User: The target is a DUF1788 domain-containing protein from Bacteroidota.

Target sequence: MTITQLYEQLANKDFQDPTTGNLYFPAYMYMYDPEQEYQIQAEIQNIRDRLYRPNSYLNVLVIDIFQEFLSFLKGNNFGKKTKYEFFLEQETIKPEKVDESLKRDANSDRFINYLHTRIQEHFSVSGDFEVGYVLVHGFGAIFPYLRASKFLNNFEKYISSRYKIILFYPGEAKEHYNLFGLLNDENLYRAIKLLN

Starting nanobody, numbered sequentially along the chain: QVQLVESGGGLVQAGGSLRLSCAASGSIYVAIRMGWYRQAPGKQRELVATINLLGFTNYADSVKGRFTISRDNAKNTVYLQMNSLKPEDTAVYYCRHDVYYGDEELSYWGQGTQVTVSS

Folding the sequences together gives this model.
Amino acid sequence: MTITQLYEQLANKDFQDPTTGNLYFPAYMYMYDPEQEYQIQAEIQNIRDRLYRPNSYLNVLVIDIFQEFLSFLKGNNFGKKTKYEFFLEQETIKPEKVDESLKRDANSDRFINYLHTRIQEHFSVSGDFEVGYVLVHGFGAIFPYLRASKFLNNFEKYISSRYKIILFYPGEAKEHYNLFGLLNDENLYRAIKLLN
Amino acid sequence: QVQLVESGGGLVQAGGSLRLSCAASGSIYVAIRMGWYRQAPGKQRELVATINLLGFTNYADSVKGRFTISRDNAKNTVYLQMNSLKPEDTAVYYCRHDVYYGDEELSYWGQGTQVTVSS
Repeated sequence: MTITQLYEQLANKDFQDPTTGNLYFPAYMYMYDPEQEYQIQAEIQNIRDRLYRPNSYLNVLVIDIFQEFLSFLKGNNFGKKTKYEFFLEQETIKPEKVDESLKRDANSDRFINYLHTRIQEHFSVSGDFEVGYVLVHGFGAIFPYLRASKFLNNFEKYISSRYKIILFYPGEAKEHYNLFGLLNDENLYRAIKLLN
Repeated sequence: QVQLVESGGGLVQAGGSLRLSCAASGSIYVAIRMGWYRQAPGKQRELVATINLLGFTNYADSVKGRFTISRDNAKNTVYLQMNSLKPEDTAVYYCRHDVYYGDEELSYWGQGTQVTVSS
């Protein structure tokens, strides 16, 4: 599936309809070549703009999860310093501890709830839309602190019928327990591959 | 694909300065970490400096205070400003970029650039 074919899929009214059987899947993954990262980021913005236009009139939020993580770290204090400033100071002294702390923060309920709040605020202000999209990218940049499979597992409890979430994943998803093993139970059907 | 090309090496007198740069050709990816390594004749390759996307830097003790690493993400380029050079800094300097690919970290290496510091 090309990026143009992805746009056509998202613009399709049958795909948007939450009431048809196999169309209840709220979460999807689009895989792309990491060597095209900046091209893909530009095309995600183009998809949002095209879906927002009066003919499609869909509510779309684009999230750069790495930039959101930076904002989260800069928005939280550790004494007199932001967490970002504290980690920047400590990484030259205790790099392993900083690495562990960054992984813990990226996987924390606080960060996941921060993202959920951002999404809720976006759709609250929009008011009139019944269904929307959340397009998440930046998993290459946030590696190794947060893997896309772990994000989906942590975030699933917040996903609502008000939107579908599309994860833009650099490279190919392997058959790892990180993606499908965590979805081995009743949640296995919440994420499906959009690639051919 | 991806080729890393170093430049800025050469011959310099002790106490002098050089600025190395390293750019990826033909590709626009996000490097999660960029770095410089060096190898003197008969020695193992050693870390000189790294910088990640958060701006966190790491330096070998032998170069702290004399070398500064920086990066330009728009150009996929890493720099090493080397000041107060000493003869023991003589080595081939290699550039490295680390990239997230699927669930793995991949590394790209440059061919190296010679730095020679004469006394």

Model: All the structures and binding outcomes here are computed rather than measured.

User: The first step edits the binder's Ser27 to Arg in CDR1. The serine only grazes target Glu35. Would binding be unaffected?

Model: No, binding is predicted to drop. The variant has no reliable pose, so the reason is unclear. The starting design remains the current lead.

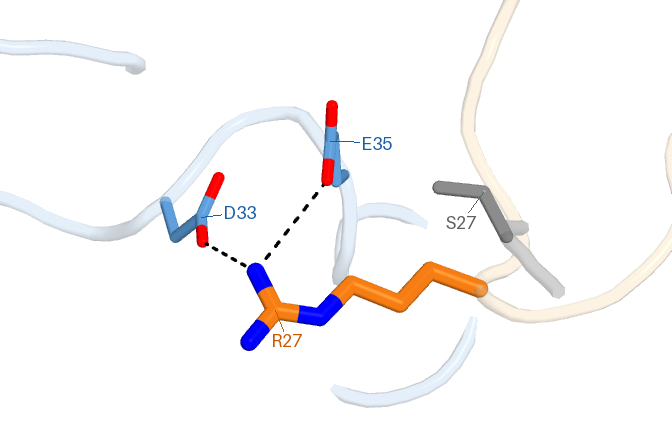
Ser27 to Arg near target Asp33 and Glu35, with the old side chain gray, the new one orange and target residues blue. In every panel, a dashed line is a polar contact in that particular model; some don't hold up in repeat predictions, and the text doesn't count them.

User: Ile32 in CDR1 rests against target Phe143. Suppose Ile32 to Phe were present. Would the nanobody bind more poorly?

Model: No, it is predicted to bind far better, and this becomes the current lead. Phe32 reaches both Phe143 and Pro144, probably because a broad ring covers that hydrophobic patch more fully. The binder's Tyr100 and Asp103 also gain hydrogen bonds, to the target's Ala148 backbone and Ser149 respectively.

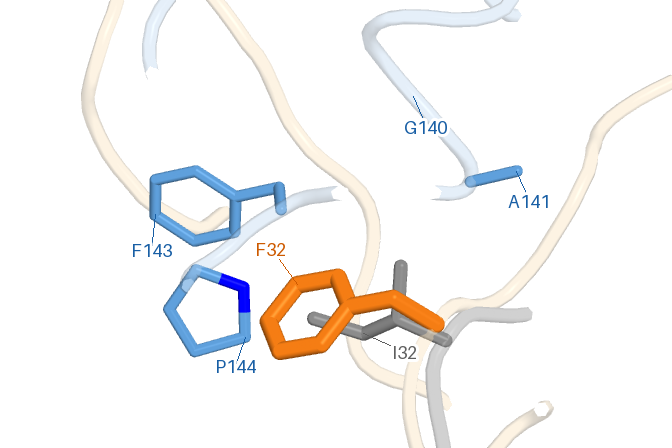
Ile32 to Phe beside target Phe143 and Pro144.

User: Gly102 in CDR3 shares a backbone hydrogen bond with target Pro170. Is binding lower or higher after Gly102 to Glu?

Model: Much lower, by prediction, and no dependable pose emerges. This stretch of loop may need glycine's small size or backbone freedom.

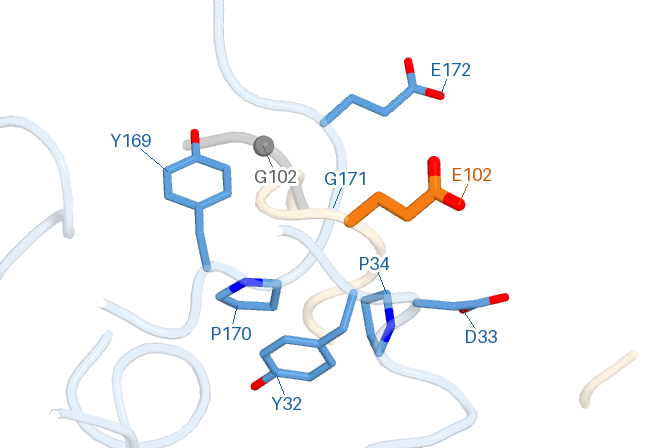
Gly102 to Glu, laid onto the lead's pose, near target Tyr169, Pro170 and Gly171.

User: Tyr29 in CDR1 lies against target Glu35. Does Tyr29 to Gly weaken or strengthen the grip?

Model: It greatly weakens the predicted grip. Gly29 makes a backbone hydrogen bond with target Pro34, but the binder's Ile28 loses one with Glu37, and its Val2 leaves Glu35. Glycine may let CDR1 slip out of shape.

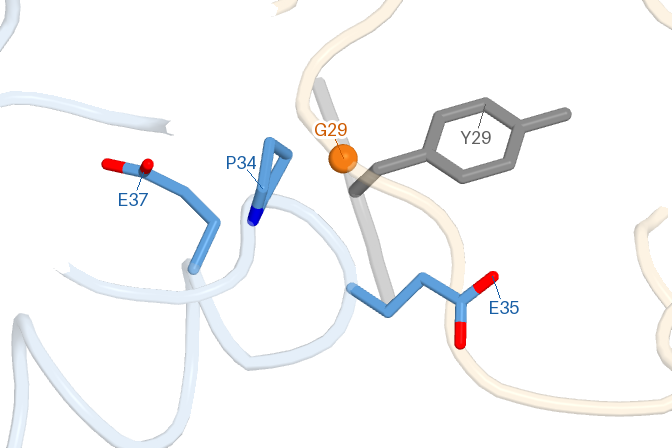
Tyr29 to Gly near target Pro34, Glu35 and Glu37.

User: Asp103 in CDR3 hydrogen-bonds with target Arg147, Ser149 and Tyr169. Would Asp103 to Met leave binding unchanged?

Model: No, predicted binding falls sharply. Met103 merely brushes Arg147 and Tyr169, and the binder's Phe32 loses target Pro144. A greasy side chain presumably cannot replace the carboxylate in that polar network.

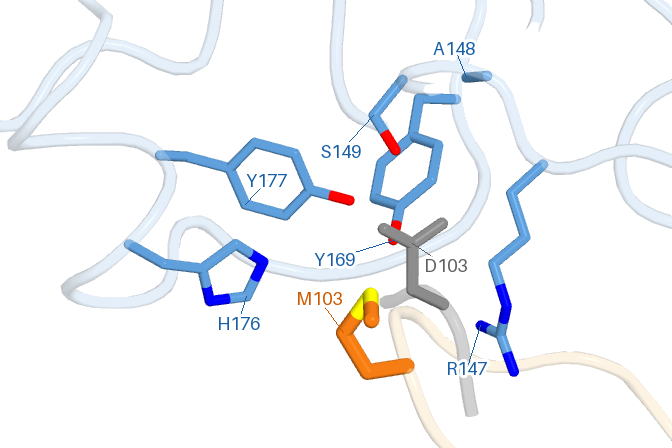
Asp103 to Met near target Arg147, Ser149 and Tyr169.

User: Suppose Phe56 to Trp, Tyr101 to Ala and Glu104 to Met came together. Phe56 in CDR2 nestles among target Phe87, Leu88, Glu91, Val98 and Leu102. In CDR3, Tyr101 meets target Pro34 and Gly171, and Glu104 skims Phe143. Is this a poorer binder?

Model: Yes, a far poorer one in the prediction. Trp56 loses Phe87, Ala101 keeps only faint contacts, and Met104 just reaches target Lys174. Several CDR1 contacts vanish too. Lost packing is a plausible cause, but no single edit can be blamed.

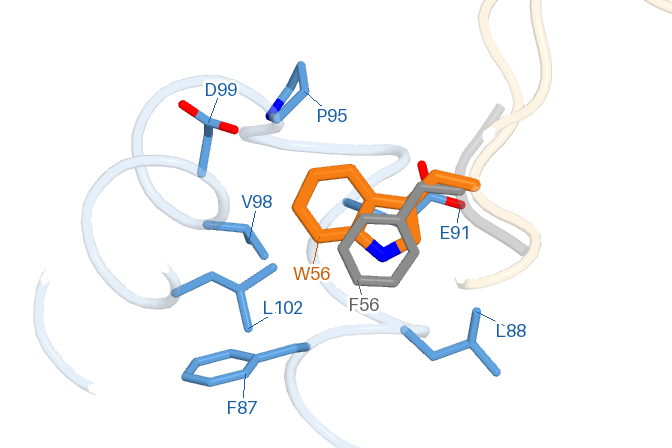
Phe56 to Trp among target Phe87, Leu88, Val98 and Leu102.

User: The lead's Asp103 still bonds with target Arg147, Ser149 and Tyr169. Is binding lower or higher after Asp103 to Ser?

Model: It is expected to be far lower. Ser103 makes only glancing contact with target Tyr169 and Glu175. Polarity alone seems insufficient without aspartate's reach and charge.

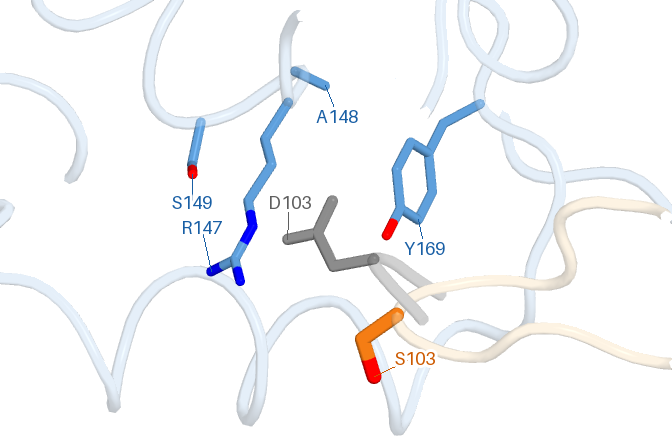
Asp103 to Ser near target Arg147, Ser149 and Tyr169.

User: Glu105 in CDR3 hardly meets target Phe143. What does Glu105 to Asp do to the grip?

Model: The modelled grip is much weaker, with no trustworthy pose. The charge is unchanged and the old contact was slight, so the contacts do not explain this.

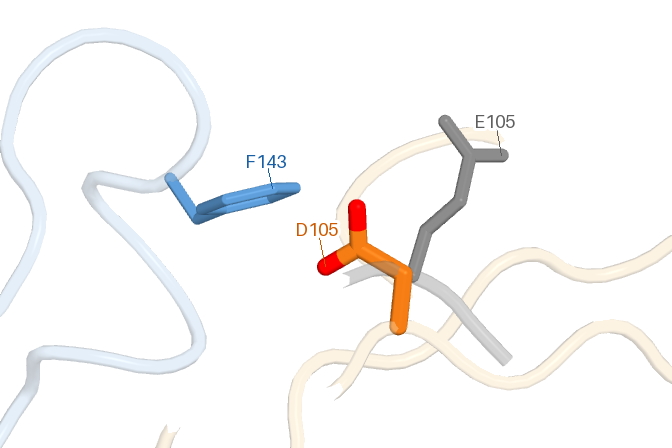
Glu105 to Asp, laid onto the lead's pose, near target Phe143.

User: This step combines Asn52 to Asp, Thr57 to Asp and Asp103 to Asn. In CDR2, Asn52 hydrogen-bonds to target Tyr145 and Thr57 grazes Glu91, while Asp103 holds its polar network. Is binding unaffected?

Model: No, a large drop is predicted. Asp52 keeps the Tyr145 bond. Asp57 bonds to Glu91 through its backbone but brings like charges close, and Asn103 retains only a backbone bond to target Arg147. Repulsion and the lost bonds could both contribute.

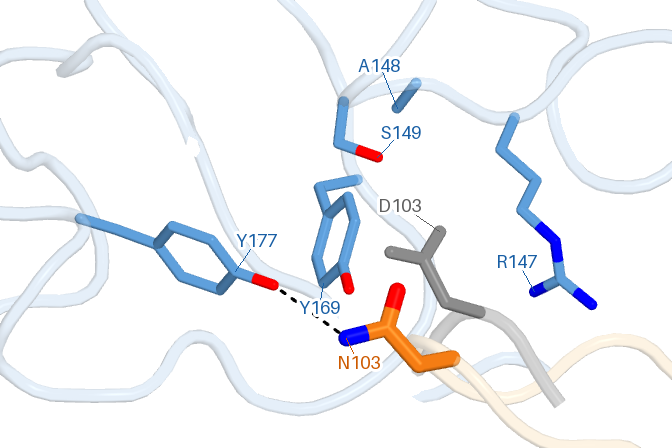
Asp103 to Asn near target Arg147, Ser149 and Tyr169.

User: Suppose Thr57 to Asp came with Asp103 to Leu and Glu105 to Gln. That replaces the same network and the light touches on target Glu91 and Phe143. Would the binder be poorer?

Model: Yes, it is predicted to be poorer. Leu103 shifts to target Asn178 and Leu179, Asp57 skims Glu91 and Thr92, and Gln105 finds no stable partner. Losing Asp103's bonds may again matter, though the effects cannot be separated.

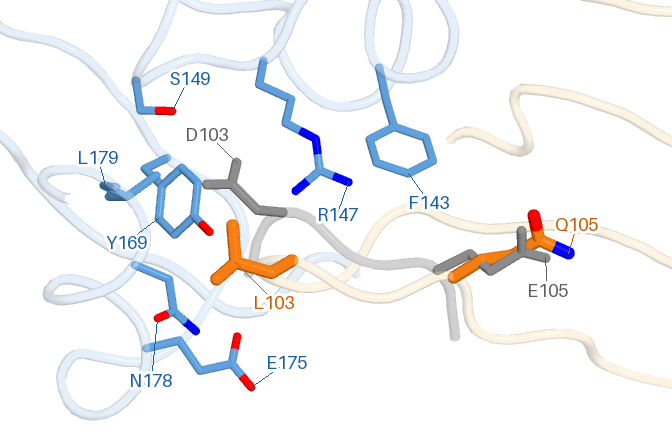
Asp103 to Leu and Glu105 to Gln near target Phe143, Tyr169, Asn178 and Leu179.

User: Gly102 has its backbone bond to target Pro170. Is binding lower or higher after Gly102 to His?

Model: Far lower in the prediction, with no convincing pose. Since histidine fares like glutamate, negative charge alone is unlikely to be the problem.

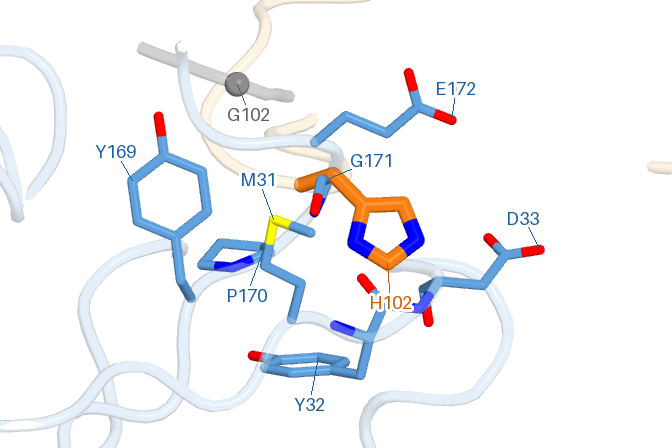
Gly102 to His, laid onto the lead's pose, near target Tyr169, Pro170 and Glu172.

User: At that same Pro170 contact, does Gly102 to Trp weaken or strengthen the grip?

Model: It is predicted to weaken it severely, even though Trp102 keeps the bond and lies against target Tyr169, Gly171, Glu172, Ala173 and Tyr177. Added contact evidently need not help. All three replacements suggest that a side chain here strains or crowds the loop.

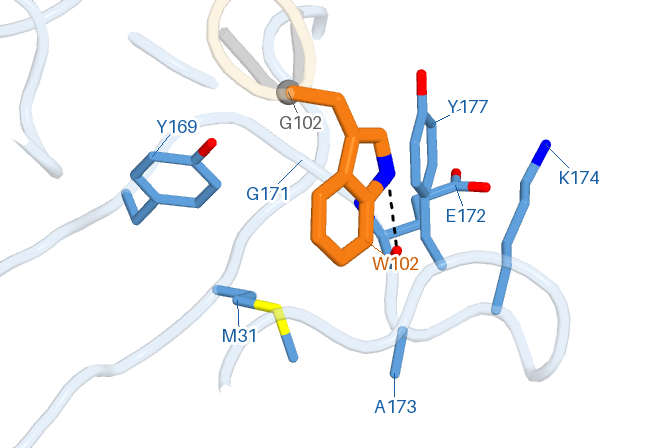
Gly102 to Trp among target Tyr169, Glu172, Ala173 and Tyr177.

User: Asn58 in CDR2 has no lasting contact with the target. Would Asn58 to Arg leave binding as it is?

Model: No, predicted binding rises, and this variant, still carrying Phe32, becomes the current lead. Arg58 forms salt bridges with target Glu91 and Asp99 and leans on Pro95. Its length and positive charge likely let it use an acidic patch that asparagine could not reach.

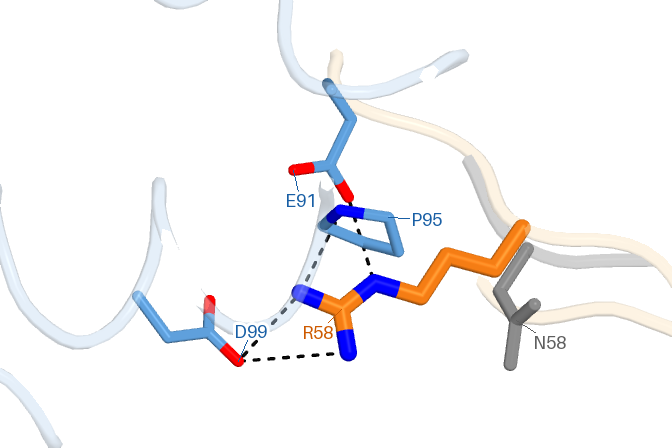
Asn58 to Arg near target Glu91, Pro95 and Asp99.

User: Phe56 now sits against target Tyr84, Phe87, Leu88, Glu91 and Val98. Suppose Phe56 to Lys were present. Would binding be poorer?

Model: Yes, far poorer by prediction, and the pose is uncertain. Despite the nearby Glu91, this pocket is mostly hydrophobic, so trading the ring for a buried charge is probably costly.

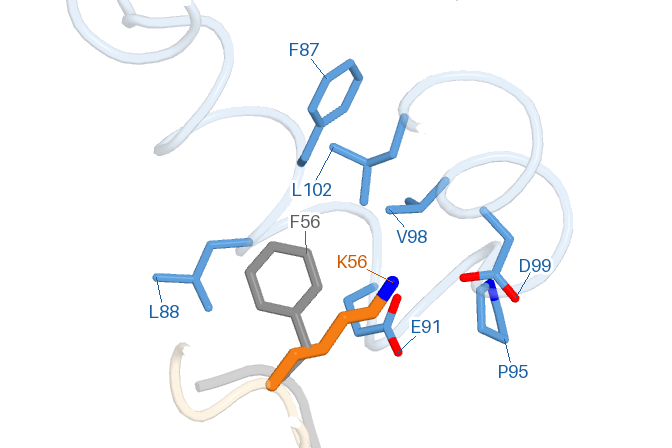
Phe56 to Lys, laid onto the lead's pose, among target Phe87, Leu88, Glu91 and Val98.

User: This step joins Leu53 to Ser and Leu54 to Phe in CDR2 with Tyr100 to Met in CDR3. Leu53 touches target Phe66 and Ala141, and Leu54 touches Phe66, Tyr84, Leu102 and Tyr145. Tyr100 covers target Phe139, Gly140, Phe143 and Pro170 and bonds to Ala148. Is binding lower or higher?

Model: Higher, as modelled, so all three edits enter the current lead. Ser53 keeps its neighbors and adds a hydrogen bond to the Ala141 backbone. Phe54 extends to target Phe69, Leu70 and Leu73. Met100 retains the packing and adds Tyr169, without the Ala148 bond. The binder's Asp103 loses its bond to Ser149 but still bonds with Tyr169. Fuller hydrophobic packing may explain the gain, though no edit is tested alone.

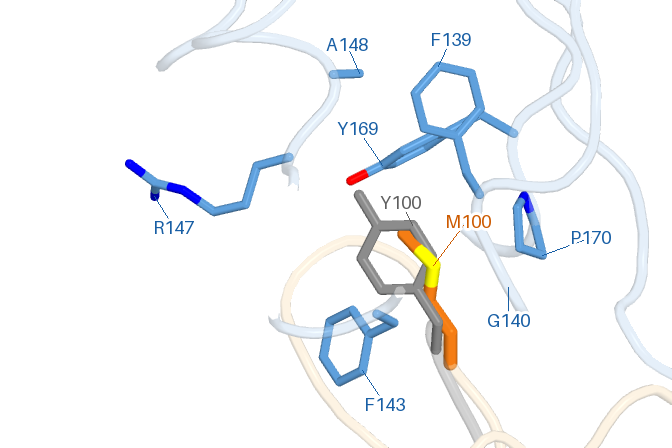
Tyr100 to Met among target Phe139, Phe143, Tyr169 and Pro170.

User: Tyr101 rests on target Pro34, Gly171 and Glu172, and hydrogen-bonds to Glu172. Does Tyr101 to Glu weaken or strengthen the grip?

Model: Neither, the predicted grip is essentially unchanged, and the current lead keeps tyrosine. Glu101 touches only Pro34, suggesting that the other contacts add little.

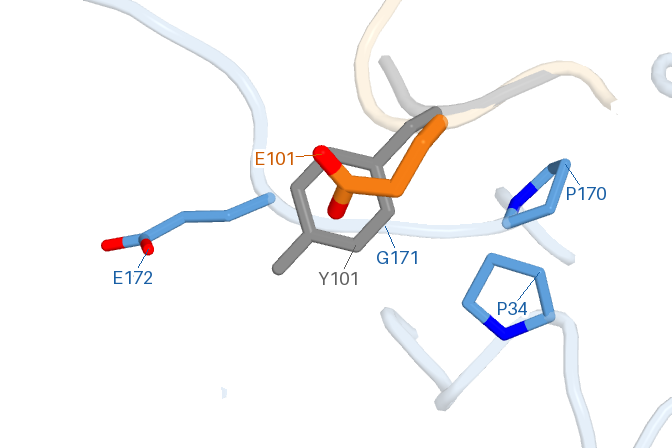
Tyr101 to Glu near target Pro34, Gly171 and Glu172.

User: Which design is best overall?

Model: The one carrying Ile32 to Phe, Leu53 to Ser, Leu54 to Phe, Asn58 to Arg and Tyr100 to Met. It is predicted to bind far better than the starting design, with a confidently modelled interface.

Its sequence is: QVQLVESGGGLVQAGGSLRLSCAASGSIYVAFRMGWYRQAPGKQRELVATINSFGFTRYADSVKGRFTISRDNAKNTVYLQMNSLKPEDTAVYYCRHDVMYGDEELSYWGQGTQVTVSS

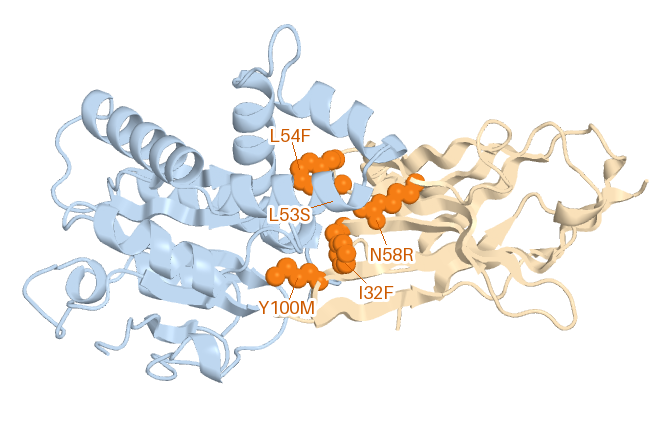
The final complex, with the target pale blue, the binder pale orange and side chains that differ from the start as orange spheres.

User: What does this target want from a binder?

Model: The predictions favor aromatic rings on its hydrophobic patches: binder Phe32 on target Phe143 and Pro144, and binder Phe56 among target Phe87, Leu88 and Val98. As a set, they also favor binder Ser53 bonding to target Ala141, Phe54 in the pocket around target Phe66, and Met100 against target Phe139 and Phe143.

The favored polar contacts are a long, positive side chain at binder position 58 for target Glu91 and Asp99, and aspartate at 103, which in the final design bonds with target Tyr169, His176 and Tyr177. Glycine at 102 suits the backbone pairing with target Pro170, while position 101 tolerates glutamate.

They argue against replacing the binder's Gly102 or Asp103, or putting lysine at 56 or glycine at 29. Arginine at 27 and aspartate at 105 are also disfavored, even though the original residues make little contact with the target.